User: The target is a CdiI immunity protein domain-containing protein from Acinetobacter: MLTYECSEFKLLVMHELDNFNVAEQNIDFNIIVDNIKYAGTAVTLKNIEYLMEKFRASGDCQFGRYFWQSNMLILEEMTIDCLRAALLDIVKNKTLDTLDDMFYKINCDS

The starting design is a 68-residue minibinder: MEEILKKVLEKGNPYYLEAYQLVKRRMPTRKKAKETAEKVLKKIEEEGAETEEEIMKIAADITQEALN

In silico complex, binder last:
């Protein structure tokens, strides 16, 4: 688990990135804002296309005629820098209610 | 499907639920989610994983492999 931190949030990445195939892989992450932990998955349009082609062969999701995944964040590039920049913009320019709508809340200490 | 959720909740470890949610979020069908979750739970127990880092790495790796 890789950790990235700034004043606005802490980001936890579930993957080792040393041999990361940016075209075929997603990034599963947790983001912590004000001690609230959220889970999501970063994808790209290329990654979605790759998965839909695999589903075309396997028959999943009507042979890839649709794609859906919960708590998905679509990035221009599958890089940590792109993910961090997107999350920073979301945290700074969105309300906490937006995070609840976008991501799965894991730990609620209330 | 409910059987998997029941097994997860009976473990009493909150990270099992987090791992299950990751699998459920990523897998394209109920059948593949069930099969993948079973592999994750088995691997967690085989390795004696207890920390969030250990459990979530297992879940993420097995889930990604299932999608490859």
């Amino acid at each position: 688990m890789l950790t990235y931190e700034c004043s606005e949030f802490k980001l936890l990445v579930m993957h080792e990135l040393d041999n990361f195939n940016v075209a075929e892989q997603n990034i599963d992450f947790n983001i912590i804002v004000d001690n609230i932990k959220y889970a999501g998955t970063a994808v790209t349009l290329k990654n979605i296309e790759y998965l839909m082609e695999k589903f075309r062969a396997s028959g999943d999701c009507q042979f890839g005629r649709y794609f859906w995944q919960s708590n998905m964040l679509i990035l221009e590039e599958m890089t940590i820098d792109c993910l961090r920049a997107a999350l920073l913009d979301i945290v700074k320019n969105k309300t906490l209610d937006t995070l609840d709508d976008m991501f799965y809340k894991i730990n609620c200490d209330s | 499907m409910e059987e998997i959720l029941k097994k997860v909740l009976e473990k009493g470890n909150p990270y099992y639920l987090e791992a299950y949610q990751l699998v459920k979020r990523r897998m394209p069908t109920r059948k593949k989610a069930k099969e993948t979750a079973e592999k994750v739970l088995k691997k967690i127990e085989e390795e004696g994983a207890e920390t969030e880092e250990e459990i979530m790495k297992i879940a993420a790796d097995i889930t990604q492999e299932a999608l490859n």

How does it sit?

Advisor: The binder's second helix lays Leu22, Arg25 and Arg26 against the target's strand residue Asp28. The following loop and third helix meet target Phe55 and Asp60, while the fourth helix reaches target Met14, Lys37 and Leu51. Every structure and binding outcome here is computed, not measured.

User: The first round is Arg26Tyr/Asn68Gln. Binder Arg26 salt-bridges target Asp28 and touches Thr41; the terminal Asn68 hydrogen-bonds through backbone to target Lys54. Can this variant out-bind the starting design, our baseline?

Advisor: No, it is predicted to fall far short, and no reliable placement emerges. Losing the salt bridge may matter, but the two replacements cannot be separated.

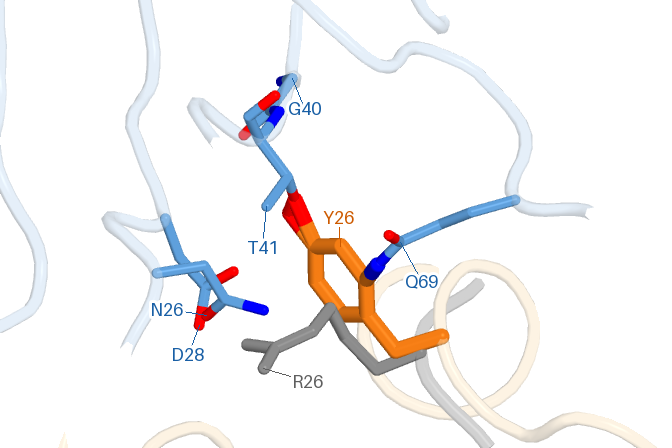
Arg26Tyr near target Asp28 and Thr41, with the old side chain gray, the new one orange and target residues blue. In every panel, a dashed line is a polar contact in that particular model; the description keeps to bonds found in a majority of the models.

User: Binder Glu18, in the second helix, hydrogen-bonds to target Asn30 and rests on Ile106. Will the target be bound less tightly after Glu18Tyr?

Advisor: Yes, less tightly, the prediction says. The binder's position becomes uncertain; perhaps a bulky ring cannot replace the carboxylate's hydrogen bond.

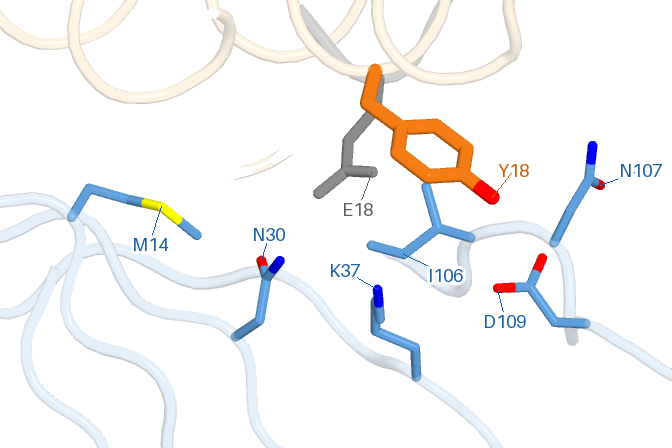
Glu18Tyr near target Asn30, Lys37 and Ile106.

User: On the same helix, Gln21 lies against target Tyr104. How does Gln21Phe stack up?

Advisor: Roughly level in predicted binding, so the baseline stays. Phenylalanine also meets Tyr104, apparently with no net benefit from pairing the rings.

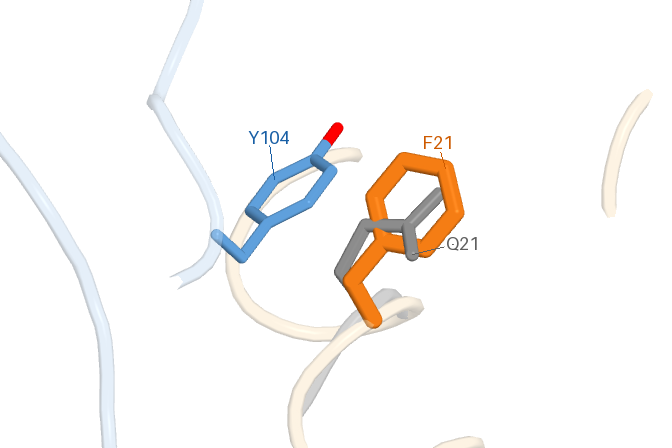
Gln21Phe beside target Tyr104.

User: Binder Leu17, in the second helix, has no lasting contact; Ala60, in the fourth, grazes target Met14, His15 and Asp28. Would Leu17Val/Ala60Arg compromise the hold?

Advisor: Unlikely; the modelled hold tightens greatly, and this becomes the baseline. Arg60 salt-bridges target Asp28, lies against His15 and hydrogen-bonds to Asn26, including its backbone. Val17 only brushes target Tyr104. Arginine's reach and charge probably explain the gain, though neither replacement is tried alone.

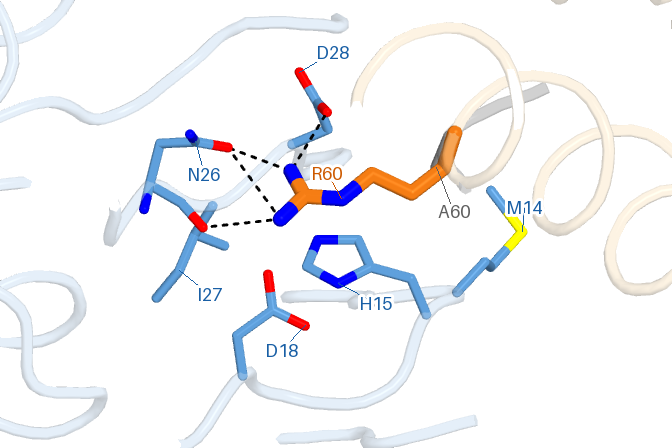
Ala60Arg near target His15, Asn26 and Asp28.

User: Binder Gln21 touches target Tyr104, and the loop's Thr29 touches target Asp60. If the baseline acquires Gln21Arg/Thr29Tyr, which way does binding move?

Advisor: Sharply downward, as computed. Arg21 hydrogen-bonds to target Tyr104 and Tyr29 meets Trp68, but binder Pro28 and Lys32 stop packing against target Asp60. A disturbed loop is plausible, though either replacement could be responsible.

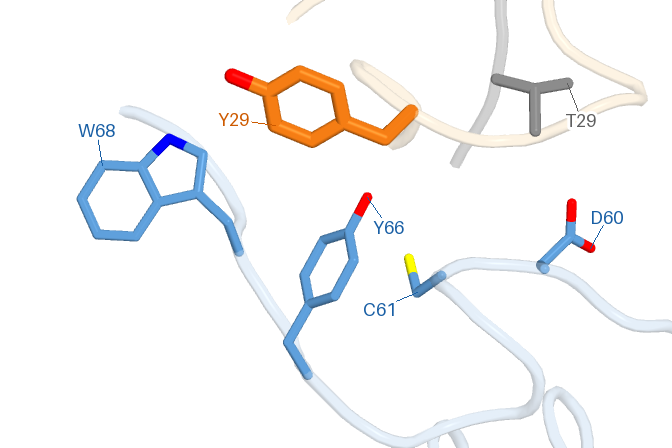
Thr29Tyr near target Asp60 and Trp68.

User: Binder Arg26 now hydrogen-bonds to target Asn26 and Gln69, besides contacting Asp28 and Thr41. Does binding survive Arg26Asn intact?

Advisor: No, it is expected to weaken. Asparagine hydrogen-bonds to target Asn26 and Asp28, but loses the salt bridge, Thr41 and Gln69. Both length and charge seem useful.

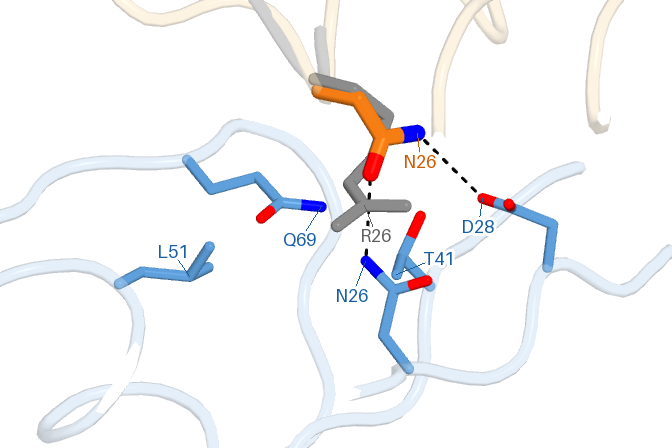
Arg26Asn near target Asn26, Asp28 and Gln69.

User: Binder Arg60 engages target His15, Asn26 and Asp28. Can Arg60Tyr out-bind the baseline?

Advisor: No, it falls far short in the prediction. Tyrosine hydrogen-bonds to target His15 and touches Asp28, but gives up the salt bridge and the Asn26 bonds. Filling the space appears insufficient.

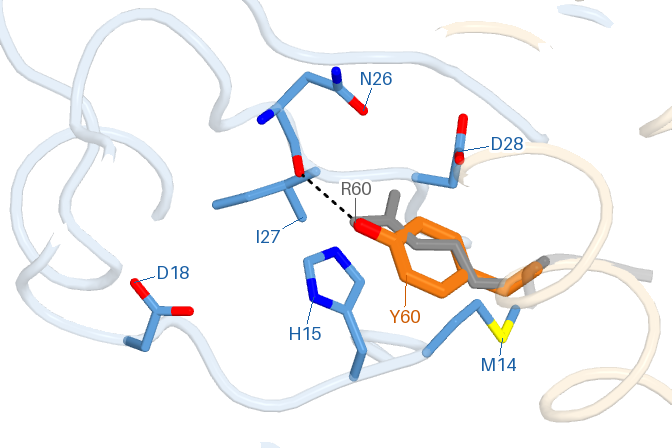
Arg60Tyr near target His15, Asn26 and Asp28.

User: Binder Thr29 rests on target Asp60. Does Thr29Arg leave the target less tightly bound?

Advisor: Yes, predicted binding is weaker, despite a new salt bridge to that aspartate. The contacts don't explain the loss.

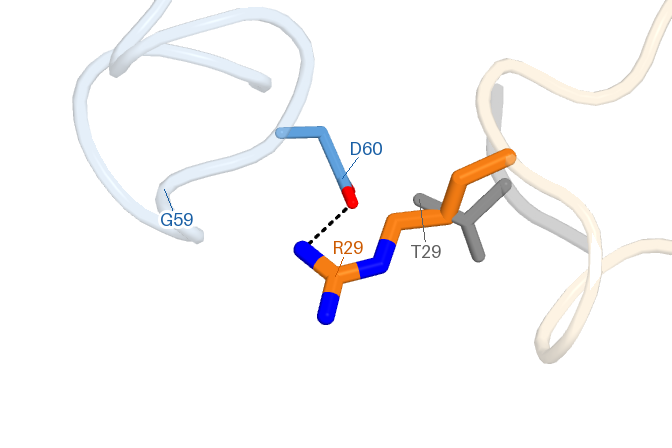
Thr29Arg near target Gly59 and Asp60.

User: In the fourth helix, Glu52 salt-bridges target Lys37, hydrogen-bonds to Asn30 and touches Met14; Gln64 skims target Glu24 and Asn26. How does Glu52Val/Gln64Asn compare?

Advisor: Far behind in computed binding. Val52 keeps only target Met14, Asn64 hardly reaches Asn26, and binder Arg26 loses target Thr41 and Gln69. The missing carboxylate is a likely cause, though not isolated.

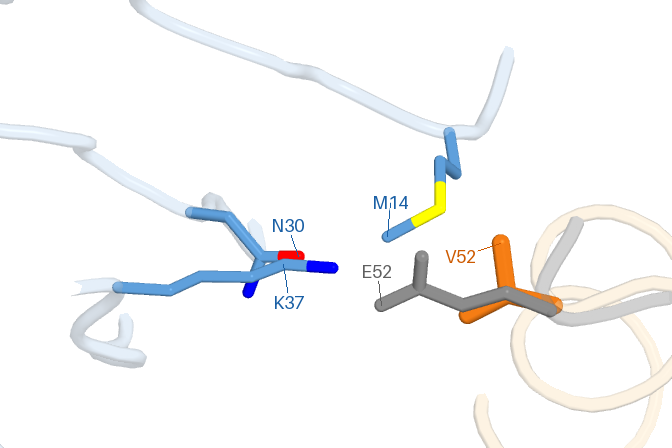
Glu52Val near target Met14, Asn30 and Lys37.

User: The loop's Pro28 sits against target Phe55 and Asp60. Would Pro28Ala compromise the hold?

Advisor: Yes, severely, by prediction. Alanine keeps only target Phe55. Binder Gln64 and Asn68 gain contacts while Glu52 loses some, suggesting that proline's rigid ring helps seat the whole binder.

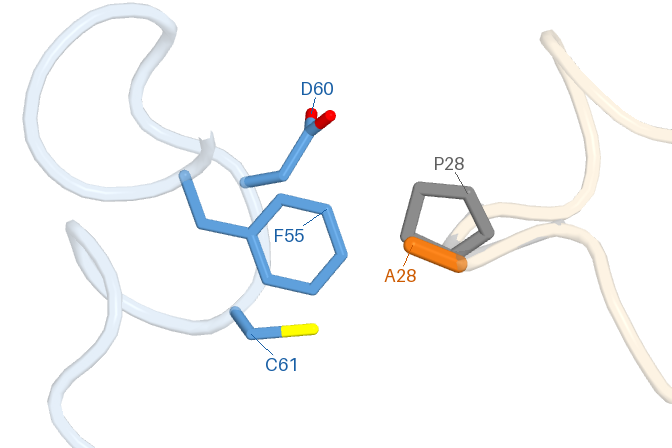
Pro28Ala near target Phe55 and Asp60.

User: In the second helix, Tyr15 makes no lasting contact, while Arg26 pairs with target Asp28. Where would Tyr15Gln/Arg26Asp take binding?

Advisor: Steeply downward in the model, with the binder sitting differently. Gln15 has no stable partner, and Asp26 just grazes target Lys54. Repulsion from target Asp28 could be responsible, although replacing Tyr15 might also unsettle the fold.

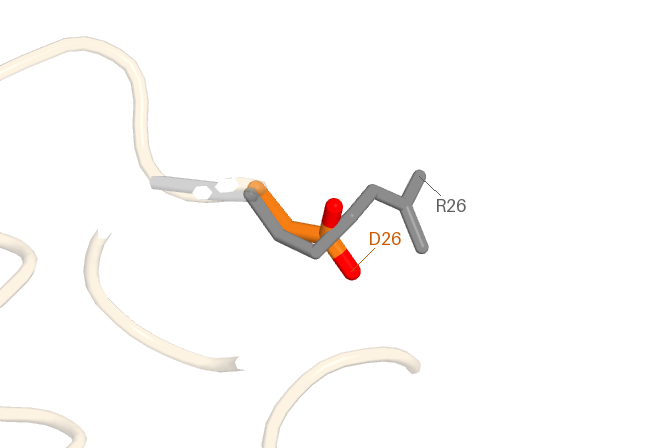
Arg26Asp, with the old binder laid onto the new pose and no target residue close enough to draw.

User: Does binding survive Arg60Val, at the binder arginine bonded to target Asn26 and Asp28?

Advisor: No, it is predicted to weaken, though less than with tyrosine. Valine touches target Met14 and His15 but makes neither polar link. Both results support arginine's part in the earlier gain.

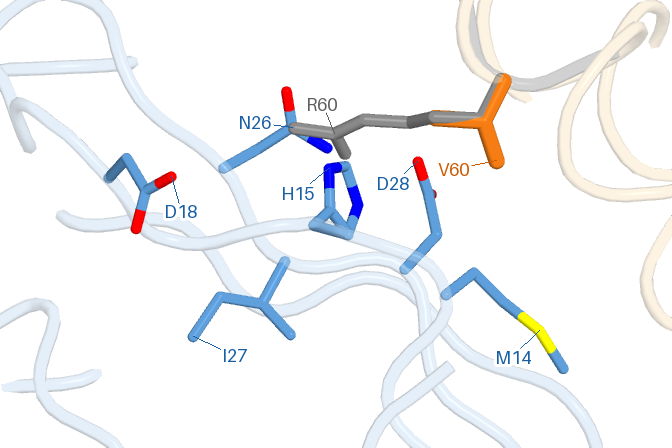
Arg60Val near target Met14, His15 and Asp28.

User: Binder Leu22 lies against target Asp28. Can Leu22Lys out-bind the baseline?

Advisor: No, its modelled binding is far weaker. Lysine salt-bridges target Asp28, but binder Arg25 loses its own bridge. With three arginines already there, another positive charge probably just competes.

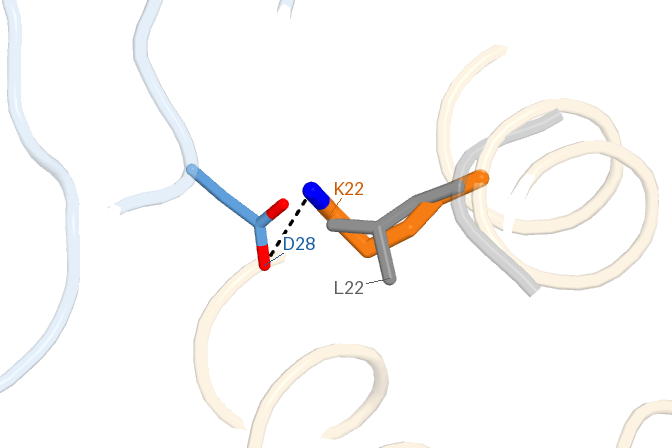
Leu22Lys beside target Asp28.

User: Lys32, in the third helix, packs against and salt-bridges target Asp60. Is the target held less tightly after Lys32Gln?

Advisor: Yes, much less, as predicted. Glutamine hydrogen-bonds to target Asp60, but a neutral amide seems a poor substitute for the charge pair.

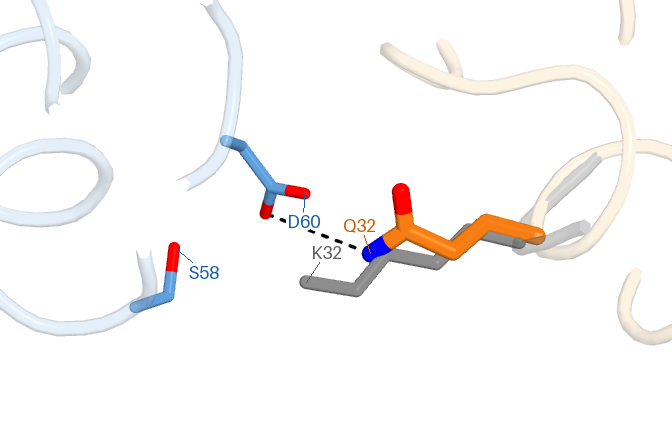
Lys32Gln near target Ser58 and Asp60.

User: Binder Gln21 touches target Tyr104, and Glu52 links target Met14, Asn30 and Lys37. How does Gln21Met/Glu52Leu stack up?

Advisor: Far behind on expected binding. Met21 still meets target Tyr104, while Leu52 keeps only Met14; binder Glu18 now pairs with target Lys37. Since position 21 tolerated phenylalanine earlier, suspicion again falls on losing Glu52, without proof.

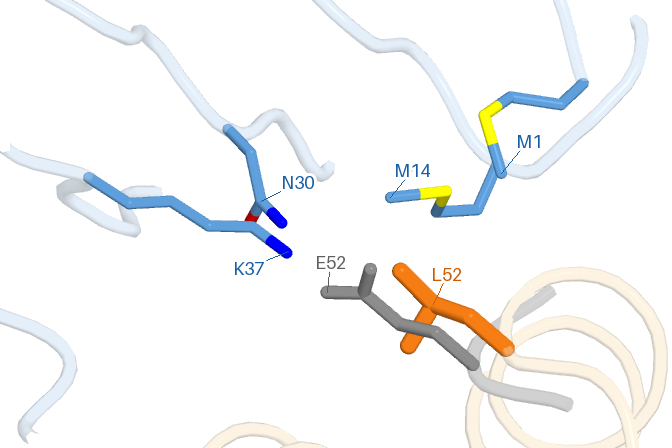
Glu52Leu near target Met14, Asn30 and Lys37.

User: Binder Arg60 bonds to target Asn26 and Asp28, and Gln64 skims target Glu24 and Asn26. Would Arg60Val/Gln64Glu compromise the hold?

Advisor: Yes, the predicted loss is large, beyond that of Arg60Val alone. Val60 again touches target Met14 and His15. Glu64 hydrogen-bonds to His15 but approaches target Asp28, so repulsion probably adds to the cost.

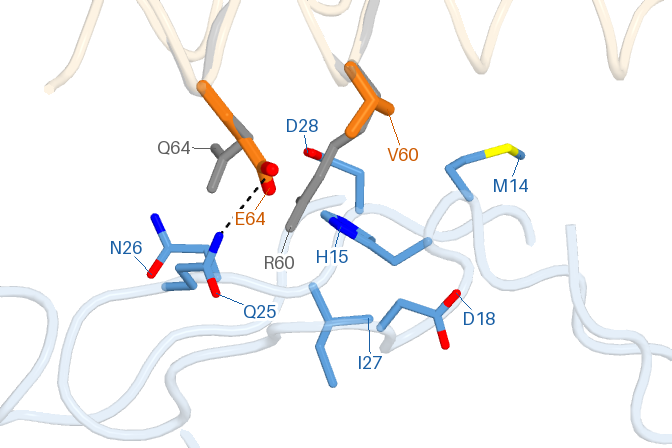
Arg60Val/Gln64Glu near target His15, Asn26 and Asp28.

User: Met56, in the fourth helix, rests on target Met14. If the baseline acquires Met56Ile, which way does binding move?

Advisor: Upward, according to the prediction, making this the baseline. Isoleucine keeps target Met14, while binder Glu53, Arg60 and Asn68 gain packing against target Met14, Asp28 and Glu24, respectively. The shorter, branched side chain may let the helix settle closer.

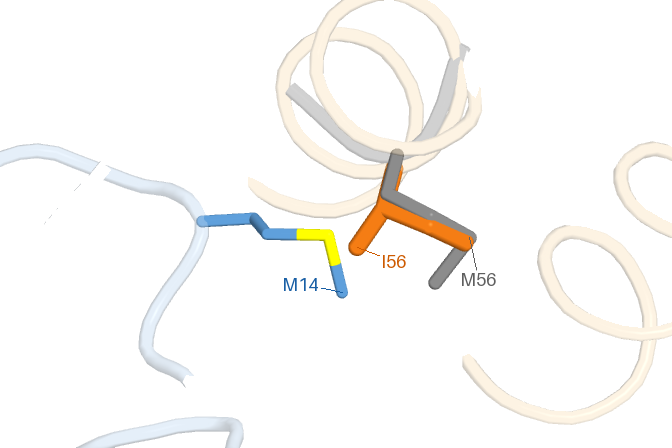
Met56Ile beside target Met14.

User: Which design is best overall?

Advisor: The one carrying Leu17Val/Met56Ile/Ala60Arg, predicted to bind far better than the start, with a confidently modelled interface: MEEILKKVLEKGNPYYVEAYQLVKRRMPTRKKAKETAEKVLKKIEEEGAETEEEIIKIARDITQEALN

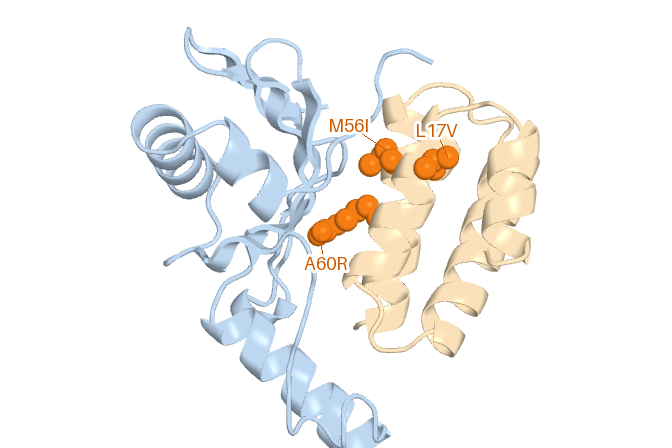
The final complex, with the target pale blue, the binder pale orange and the changed side chains as orange spheres.

User: What does this target want from a binder?

Advisor: The predictions favor arginines at binder positions 25, 26 and 60 around target Asp28, with uncharged Leu22 alongside, though Arg25 itself is never replaced. They favor Pro28, Thr29 and Lys32 near target Phe55 and Asp60, and isoleucine at 56 against target Met14. Glutamate suits position 18, by target Asn30, and probably 52, by target Lys37. Position 21 appears to tolerate an aromatic ring.

They argue against trading established salt bridges for neutral side chains, bringing acids near target Asp28, crowding it with another positive charge, or putting long or bulky residues at binder position 29.